Student: RuvC, the bacterial enzyme that cuts Holliday junctions, presents an exposed strand edge flanked by greasy side chains and a helix bearing acidic ones. How does a binder satisfy backbone hydrogen bonds, nonpolar surface and charge together?

The target is: MIILGLDPGIARTGFGVIDTNTDALFLRCGCLTTGPEQASEDRLQEIGADLEHLIAATKPDRAIVETVLFGNNRKTAMLTAETRGMLLYILRKNKIAVSSLTPLQIKSRLTGYGQASKSQVQHVVTQRLKLTTIPEPDDAADALAAALCIADEPVASLLPA

The starting 73-residue minibinder is: DEERERRREKLRRVAERHGFEFEESEHYFKLVKRNEDGSLEAEIELRARNTTRFQIPRGDQDVAQEVLREIER

The two are predicted to dock like this:
Amino acid sequence: MIILGLDPGIARTGFGVIDTNTDALFLRCGCLTTGPEQASEDRLQEIGADLEHLIAATKPDRAIVETVLFGNNRKTAMLTAETRGMLLYILRKNKIAVSSLTPLQIKSRLTGYGQASKSQVQHVVTQRLKLTTIPEPDDAADALAAALCIADEPVASLLPA
Amino acid sequence: DEERERRREKLRRVAERHGFEFEESEHYFKLVKRNEDGSLEAEIELRARNTTRFQIPRGDQDVAQEVLREIER
Repeated sequence: MIILGLDPGIARTGFGVIDTNTDALFLRCGCLTTGPEQASEDRLQEIGADLEHLIAATKPDRAIVETVLFGNNRKTAMLTAETRGMLLYILRKNKIAVSSLTPLQIKSRLTGYGQASKSQVQHVVTQRLKLTTIPEPDDAADALAAALCIADEPVASLLPA
Repeated sequence: DEERERRREKLRRVAERHGFEFEESEHYFKLVKRNEDGSLEAEIELRARNTTRFQIPRGDQDVAQEVLREIER
């Protein structure tokens, strides 16, 4: 089963891809970036095109997309939510089953400790994927962490309506 | 397109230095390194124009990250 994790953001969208049918799990990771000099709709179009390219290359069976948190910069939260909405649309268009988790849920599932530091989460990701160094950038590591959260879930529990 | 050409030249030099093959499509540049048996050792994919975008596809992540750090210098 191929799982795509996404960490949405207009400037940087992290992605991680794992394959649960392999002993290594790790397939790829990275970050889709756009510049602030571009109009928001052009930035979204570029991220969307990159996601379509990634879907075609990896053919994920399932995706997990991190939720937006309020309480920080409201403008940033709105842009992140817009980006997330676009990612969800593309995943659905490609008939990919989607789950959502909060950062707290991801930390809790991976470490057993909801207050785990980013460094602790990154260490677990590195060990689970049998990597020698922590994945970079941080956004890619976060996306891999999200993907790992659903790696052990039964396929039947994720069947869409 | 001057930005695309400048990126192409930079990426070709980095690819040669690290033993990667350079591939190009309409929208993406790809650096590929294979093991002796033909299997993929590492692959890096970047958007070809105007902004740095990267994906680290399947392969040895340590090898790919070393090259990416050089590309971003």

Tutor: It begins with its fourth strand along that edge, its second and third strands facing the target helix, and its second helix beside a target loop. Every structure and outcome here reflects a computational prediction of the interface, not a laboratory measurement.

Student: The first round puts isoleucine in place of Phe54, on the binder's fourth strand. What happens?

Tutor: Predicted binding is essentially unchanged, so the start remains the parent, the best design so far. Phe54 only grazes target Phe15, Gly30 and Cys31, while isoleucine rests against Gly30, apparently an even trade.

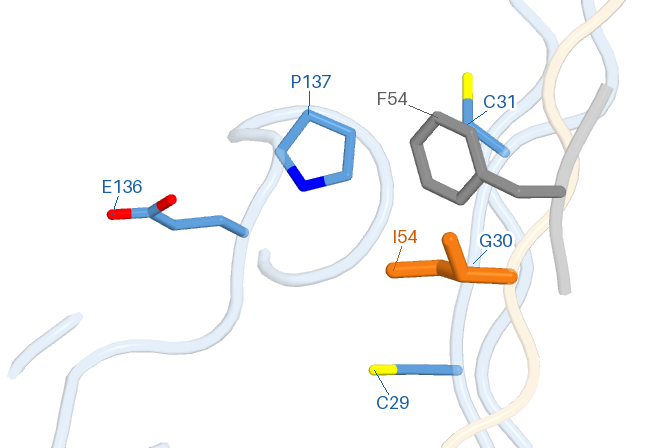
Isoleucine in place of Phe54 near target Gly30 and Cys31, with the old side chain gray, the new one orange and target residues blue. In every panel, a dashed line is a polar contact in that particular model; the text counts only contacts that most of the models share.

Student: What about serine in place of Ile56 and phenylalanine in place of Pro57, on the same strand?

Tutor: The pair is expected to enhance affinity and is carried forward. The backbone hydrogen bond to target Cys29 moves from binder position 56 to 57. Ser56 meets target Phe15, and Phe57 lies against target Phe26 and Cys29, whereas proline only brushed Leu27 and Arg28. Proline has no backbone NH, so replacing it may help strand pairing, though neither substitution is tested alone.

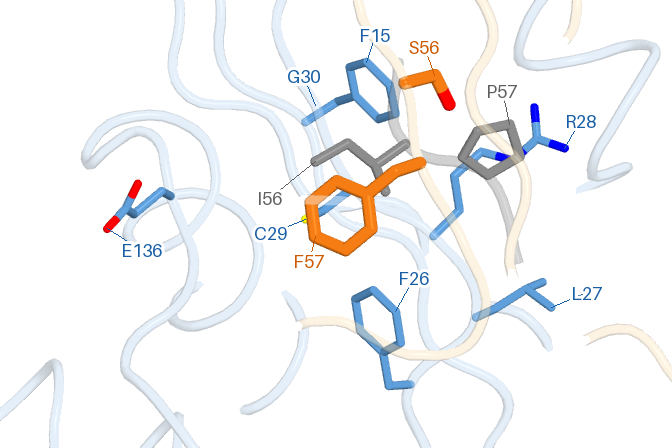
Serine in place of Ile56 and phenylalanine in place of Pro57, with target Phe15, Phe26 and Cys29.

Student: And tyrosine in place of Phe57?

Tutor: By the model, it is about as likely to bind, and the parent stays. Tyrosine keeps phenylalanine's contacts and adds a hydrogen bond to the backbone of target Glu136. Losses elsewhere, including a salt bridge from binder Arg47 to target Glu46, may cancel that gain.

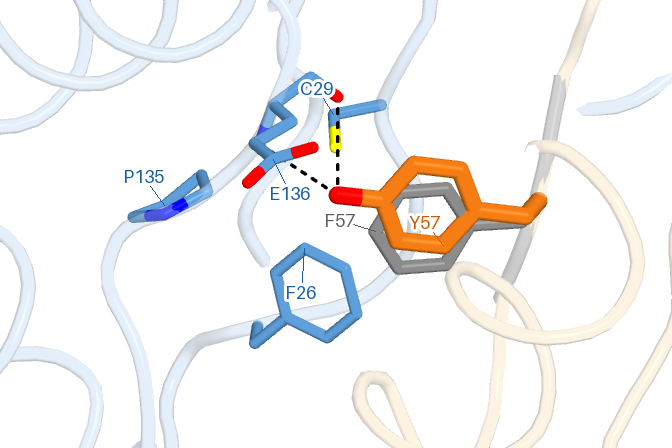
Tyrosine in place of Phe57, with target Phe26, Cys29 and Glu136.

Student: How does methionine in place of Phe57 fare?

Tutor: It is predicted to strengthen binding and becomes the parent. The ring's packing against target Phe26 and Cys29 goes, but the backbone bond survives. Meanwhile binder Arg53 gains salt bridges to target Glu37 and Glu46 and a hydrogen bond to Gln38, so the benefit may be indirect.

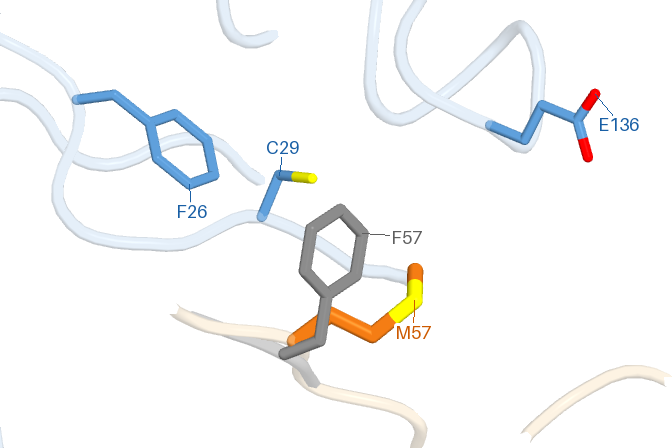
Methionine in place of Phe57, with target Phe26, Cys29 and Glu136.

Student: On the third strand, what does lysine in place of Arg47 do?

Tutor: This design is more likely to bind, by the model, and lysine is kept. Arginine formed a salt bridge with target Asp50; lysine pairs with both Glu46 and Asp50 and lies against them. Its slimmer tip may fit this acidic helix face more closely.

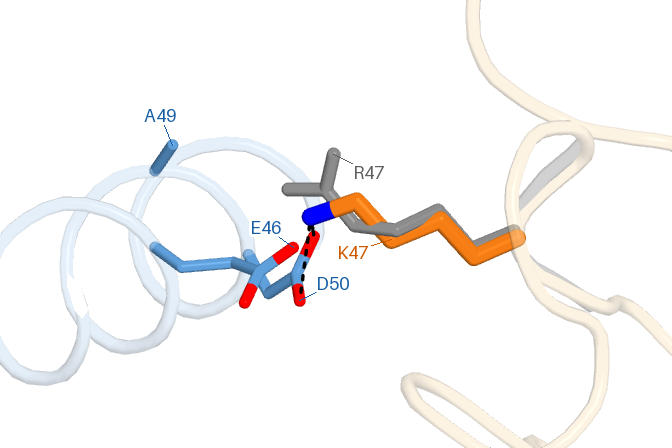
Lysine in place of Arg47, with target Glu46, Ala49 and Asp50.

Student: Next come glutamine in place of Tyr28, on the second strand, and glutamine in place of Arg53, in a loop. What follows?

Tutor: Together they are expected to reduce affinity sharply, so both are dropped. Tyr28 hydrogen-bonded to target Asp50 and leaned on His53. Binder Arg53 had a backbone bond to target Thr33 besides its side-chain partners. Neither glutamine holds a lasting contact, and either loss could be responsible.

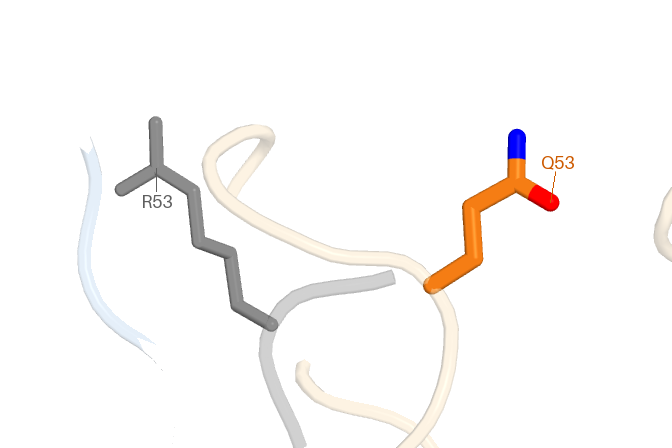
Glutamine in place of Arg53, with the old binder laid onto the new pose and no target residue near enough to draw.

Student: What if the parent takes phenylalanine in place of Met57?

Tutor: That is predicted to weaken binding greatly, and methionine stays. The ring regains target Phe26 and Cys29, but binder Arg53 loses target Glu37 and Gln38. This mirrors the fourth round, suggesting that the ring favors a pose that suits the arginine poorly.

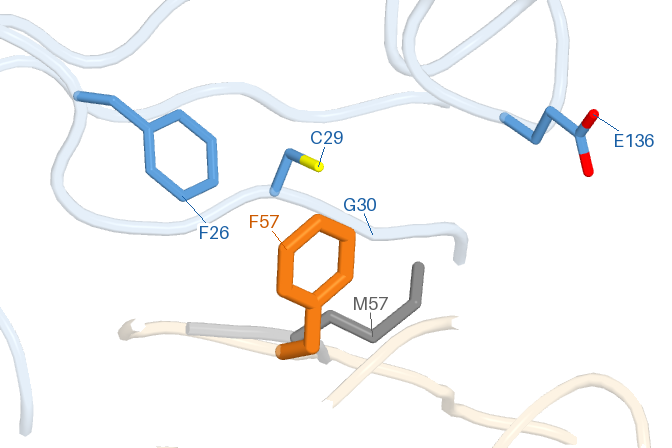
Phenylalanine in place of Met57, with target Phe26, Cys29 and Gly30.

Student: And asparagine in place of Gln65, on the second helix?

Tutor: The model makes it far less likely to bind, so the parent stands. Glutamine rests against target Glu136, which asparagine, one carbon shorter, scarcely reaches. That small change hardly explains so large a drop.

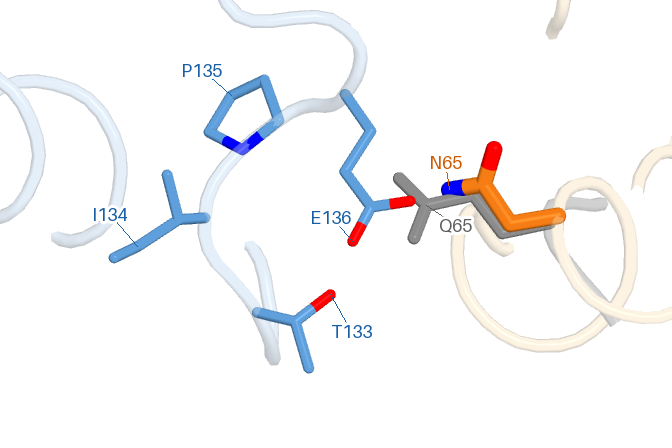
Asparagine in place of Gln65, with target Thr133, Pro135 and Glu136.

Student: How about arginine in place of Tyr28?

Tutor: It is expected to reduce affinity substantially and is not kept. Arginine still touches target His53 and turns the hydrogen bond with Asp50 into a salt bridge. However, binder Thr52 loses its bond to target Thr33, and binder Arg53 loses target Glu37 and Gln38. Matching the charge seems a poor substitute for tyrosine's shape.

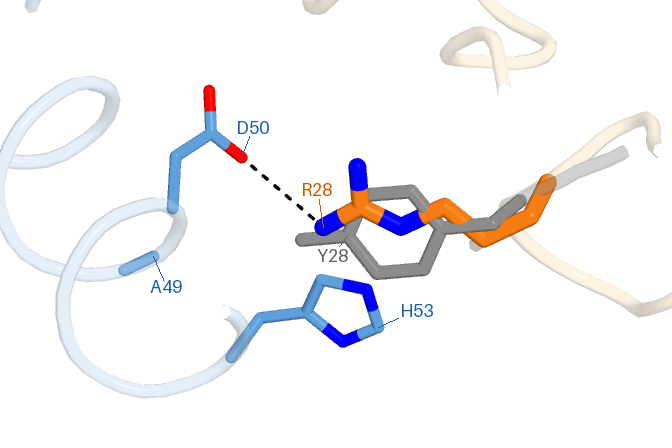
Arginine in place of Tyr28, with target Ala49, Asp50 and His53.

Student: This round combines alanine in place of Arg53, phenylalanine in place of Met57 and alanine in place of Arg58. What is the result?

Tutor: The combination is predicted to strengthen binding and becomes the parent. Ala53 gives up arginine's side-chain partners but keeps the backbone bond to target Thr33. Phe57 retains the bond to target Cys29 and settles on Gly30. On the fourth strand, Ala58 still touches target Arg28, without setting a positive charge beside it. Relief of that repulsion may help, and phenylalanine may cost less with no Arg53 contacts to disturb, but no single substitution can take the credit.

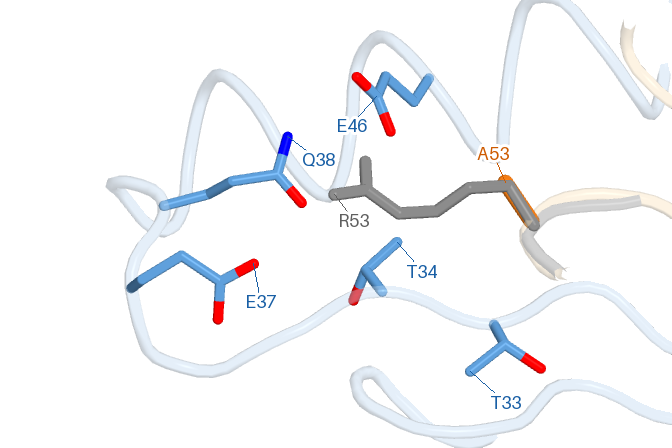
Alanine in place of Arg53, with target Thr33, Glu37, Gln38 and Glu46.

Student: What of alanine in place of Thr52, in the loop, with leucine in place of Phe54?

Tutor: That design is much less likely to bind, by the model, and is set aside. Either residue at binder position 52 only skims target Thr33. In this parent, though, Phe54 nestles among target Phe15, Leu32, Asp50 and His53, and leucine reaches only Leu32 and Asp50. Losing both aromatic neighbors is a plausible cause, although the substitutions are not separated.

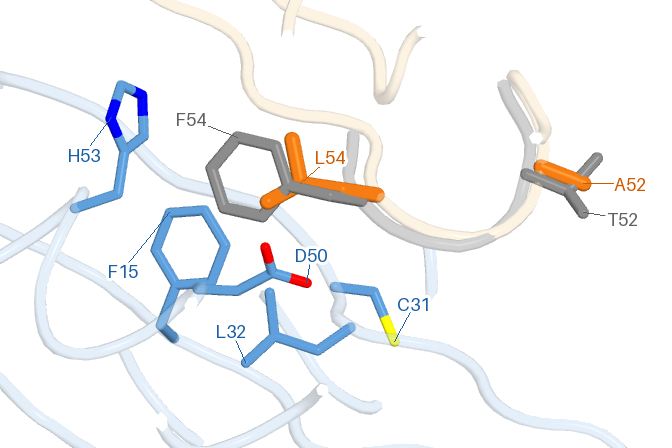
Leucine in place of Phe54 and alanine in place of Thr52, with target Phe15, Leu32, Asp50 and His53.

Student: Then aspartate in place of Glu45, on the third strand, with threonine in place of Ala53 and tyrosine in place of Gln65?

Tutor: These are predicted to weaken binding markedly, and none is retained. Asp45 preserves the contacts with target His53, Thr53 adds a hydrogen bond to target Thr33, and Tyr65 bonds to the backbone of target Glu136, which glutamine now hardly touches. Yet binder Phe57, Gln61 and Asp62 lose interactions with target Gly30, Phe26 and Thr133, respectively. The new bonds may come at the expense of overall fit.

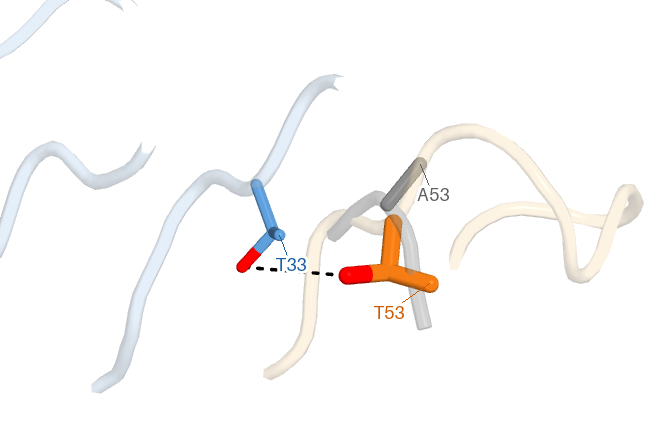
Threonine in place of Ala53, with target Thr33.

Student: What happens with isoleucine in place of Tyr28 and, on the third strand, tyrosine in place of Glu43?

Tutor: A large reduction in affinity is expected, so the parent holds. Isoleucine touches target His53 but cannot hydrogen-bond to Asp50. Tyr43 lies against target Arg28, where glutamate made a salt bridge, and binder Glu45 takes over that pairing. Both substitutions trade a polar interaction for packing alone, and either could be costly.

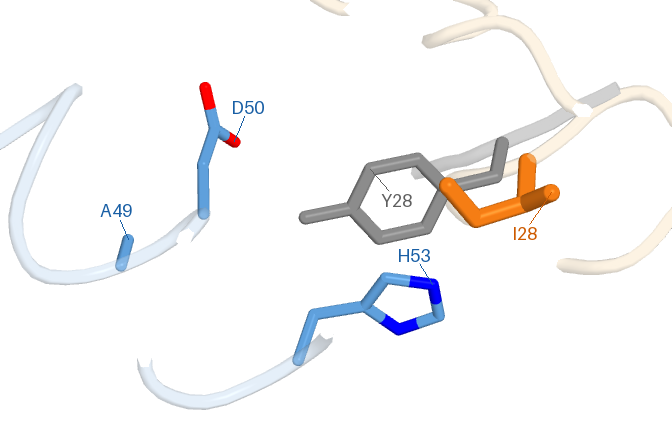
Isoleucine in place of Tyr28, with target Ala49, Asp50 and His53.

Student: And arginine in place of Lys47?

Tutor: By the model it is less likely to bind, so lysine remains. Arginine bridges to both target Glu46 and Asp50, while this parent's lysine pairs only with Asp50 but also nestles against it. As in the fifth round, close fit may be lysine's advantage.

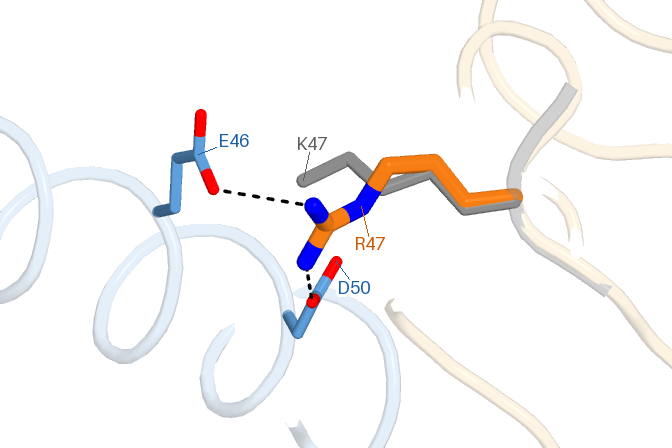
Arginine in place of Lys47, with target Glu46 and Asp50.

Student: What does histidine in place of Phe54 do?

Tutor: Binding is predicted to weaken severely, and phenylalanine stays. Like leucine, histidine keeps target Leu32 and Asp50 but loses Phe15 and His53. With only one substitution involved, this is better evidence that the spot now favors a large, nonpolar ring.

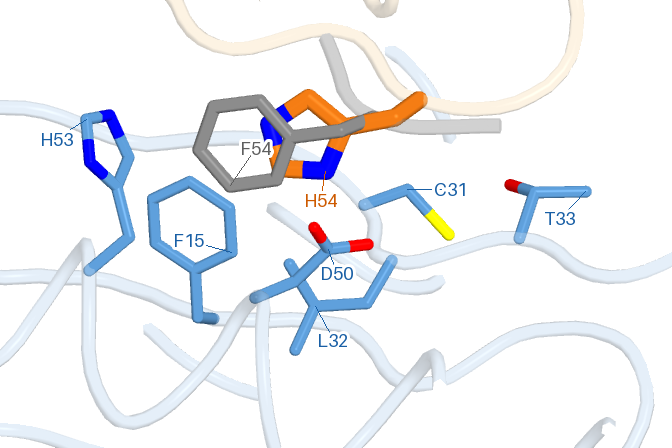
Histidine in place of Phe54, with target Phe15, Leu32, Asp50 and His53.

Student: How about aspartate in place of Tyr28, valine in place of Ala53 and glutamine in place of Phe57?

Tutor: The three are expected to reduce affinity greatly and are discarded. Val53 and Gln57 keep their backbone bonds, with glutamine exchanging contact with target Gly30 for a bond to the Glu136 backbone. Asp28 loses both of tyrosine's partners and may be repelled by target Asp50, though its share of the drop is unknown.

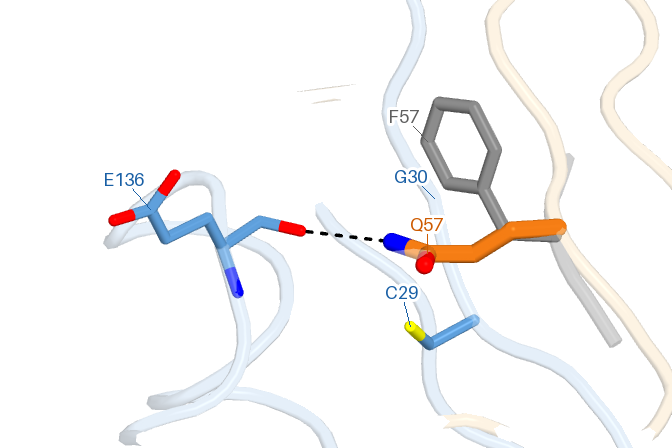
Glutamine in place of Phe57, with target Cys29, Gly30 and Glu136.

Student: Which design comes out best overall?

Tutor: The one from the tenth round, which has a confidently modelled interface and is far more likely to bind than the start, by the model. It carries Lys47, Ala53, Ser56, Phe57 and Ala58.

Its sequence is: DEERERRREKLRRVAERHGFEFEESEHYFKLVKRNEDGSLEAEIELKARNTTAFQSFAGDQDVAQEVLREIER

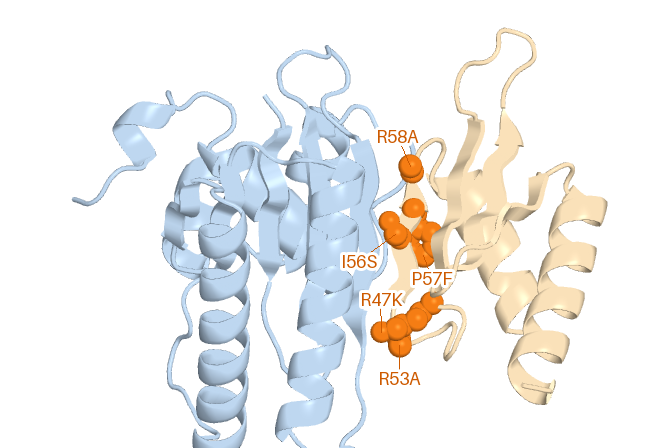
The final complex, with the target pale blue, the binder pale orange and side chains that differ from the start as orange spheres.

Student: So what does this target want from a binder?

Tutor: The predictions favor backbone pairing from binder positions 53, 55 and 57 to target Thr33, Cys31 and Cys29. That argues against proline at 57, where the preferred side chain otherwise depends on context. Against the target helix, they favor tyrosine at 28 for both packing and hydrogen bonding, lysine at 47 beside target Asp50, and phenylalanine at 54 spanning strand and helix. Around these, binder Glu43, Glu45, Arg49 and Asp62 supply polar partners for target Arg28, His53, Glu46 and Thr133, respectively.

They disfavor replacing binder Tyr28, shrinking Phe54 once it is seated, or shortening Gln65 and, less certainly, placing a positive charge at 58 beside target Arg28. An extra hydrogen bond or salt bridge does not reliably improve predicted binding when existing contacts are lost along the way.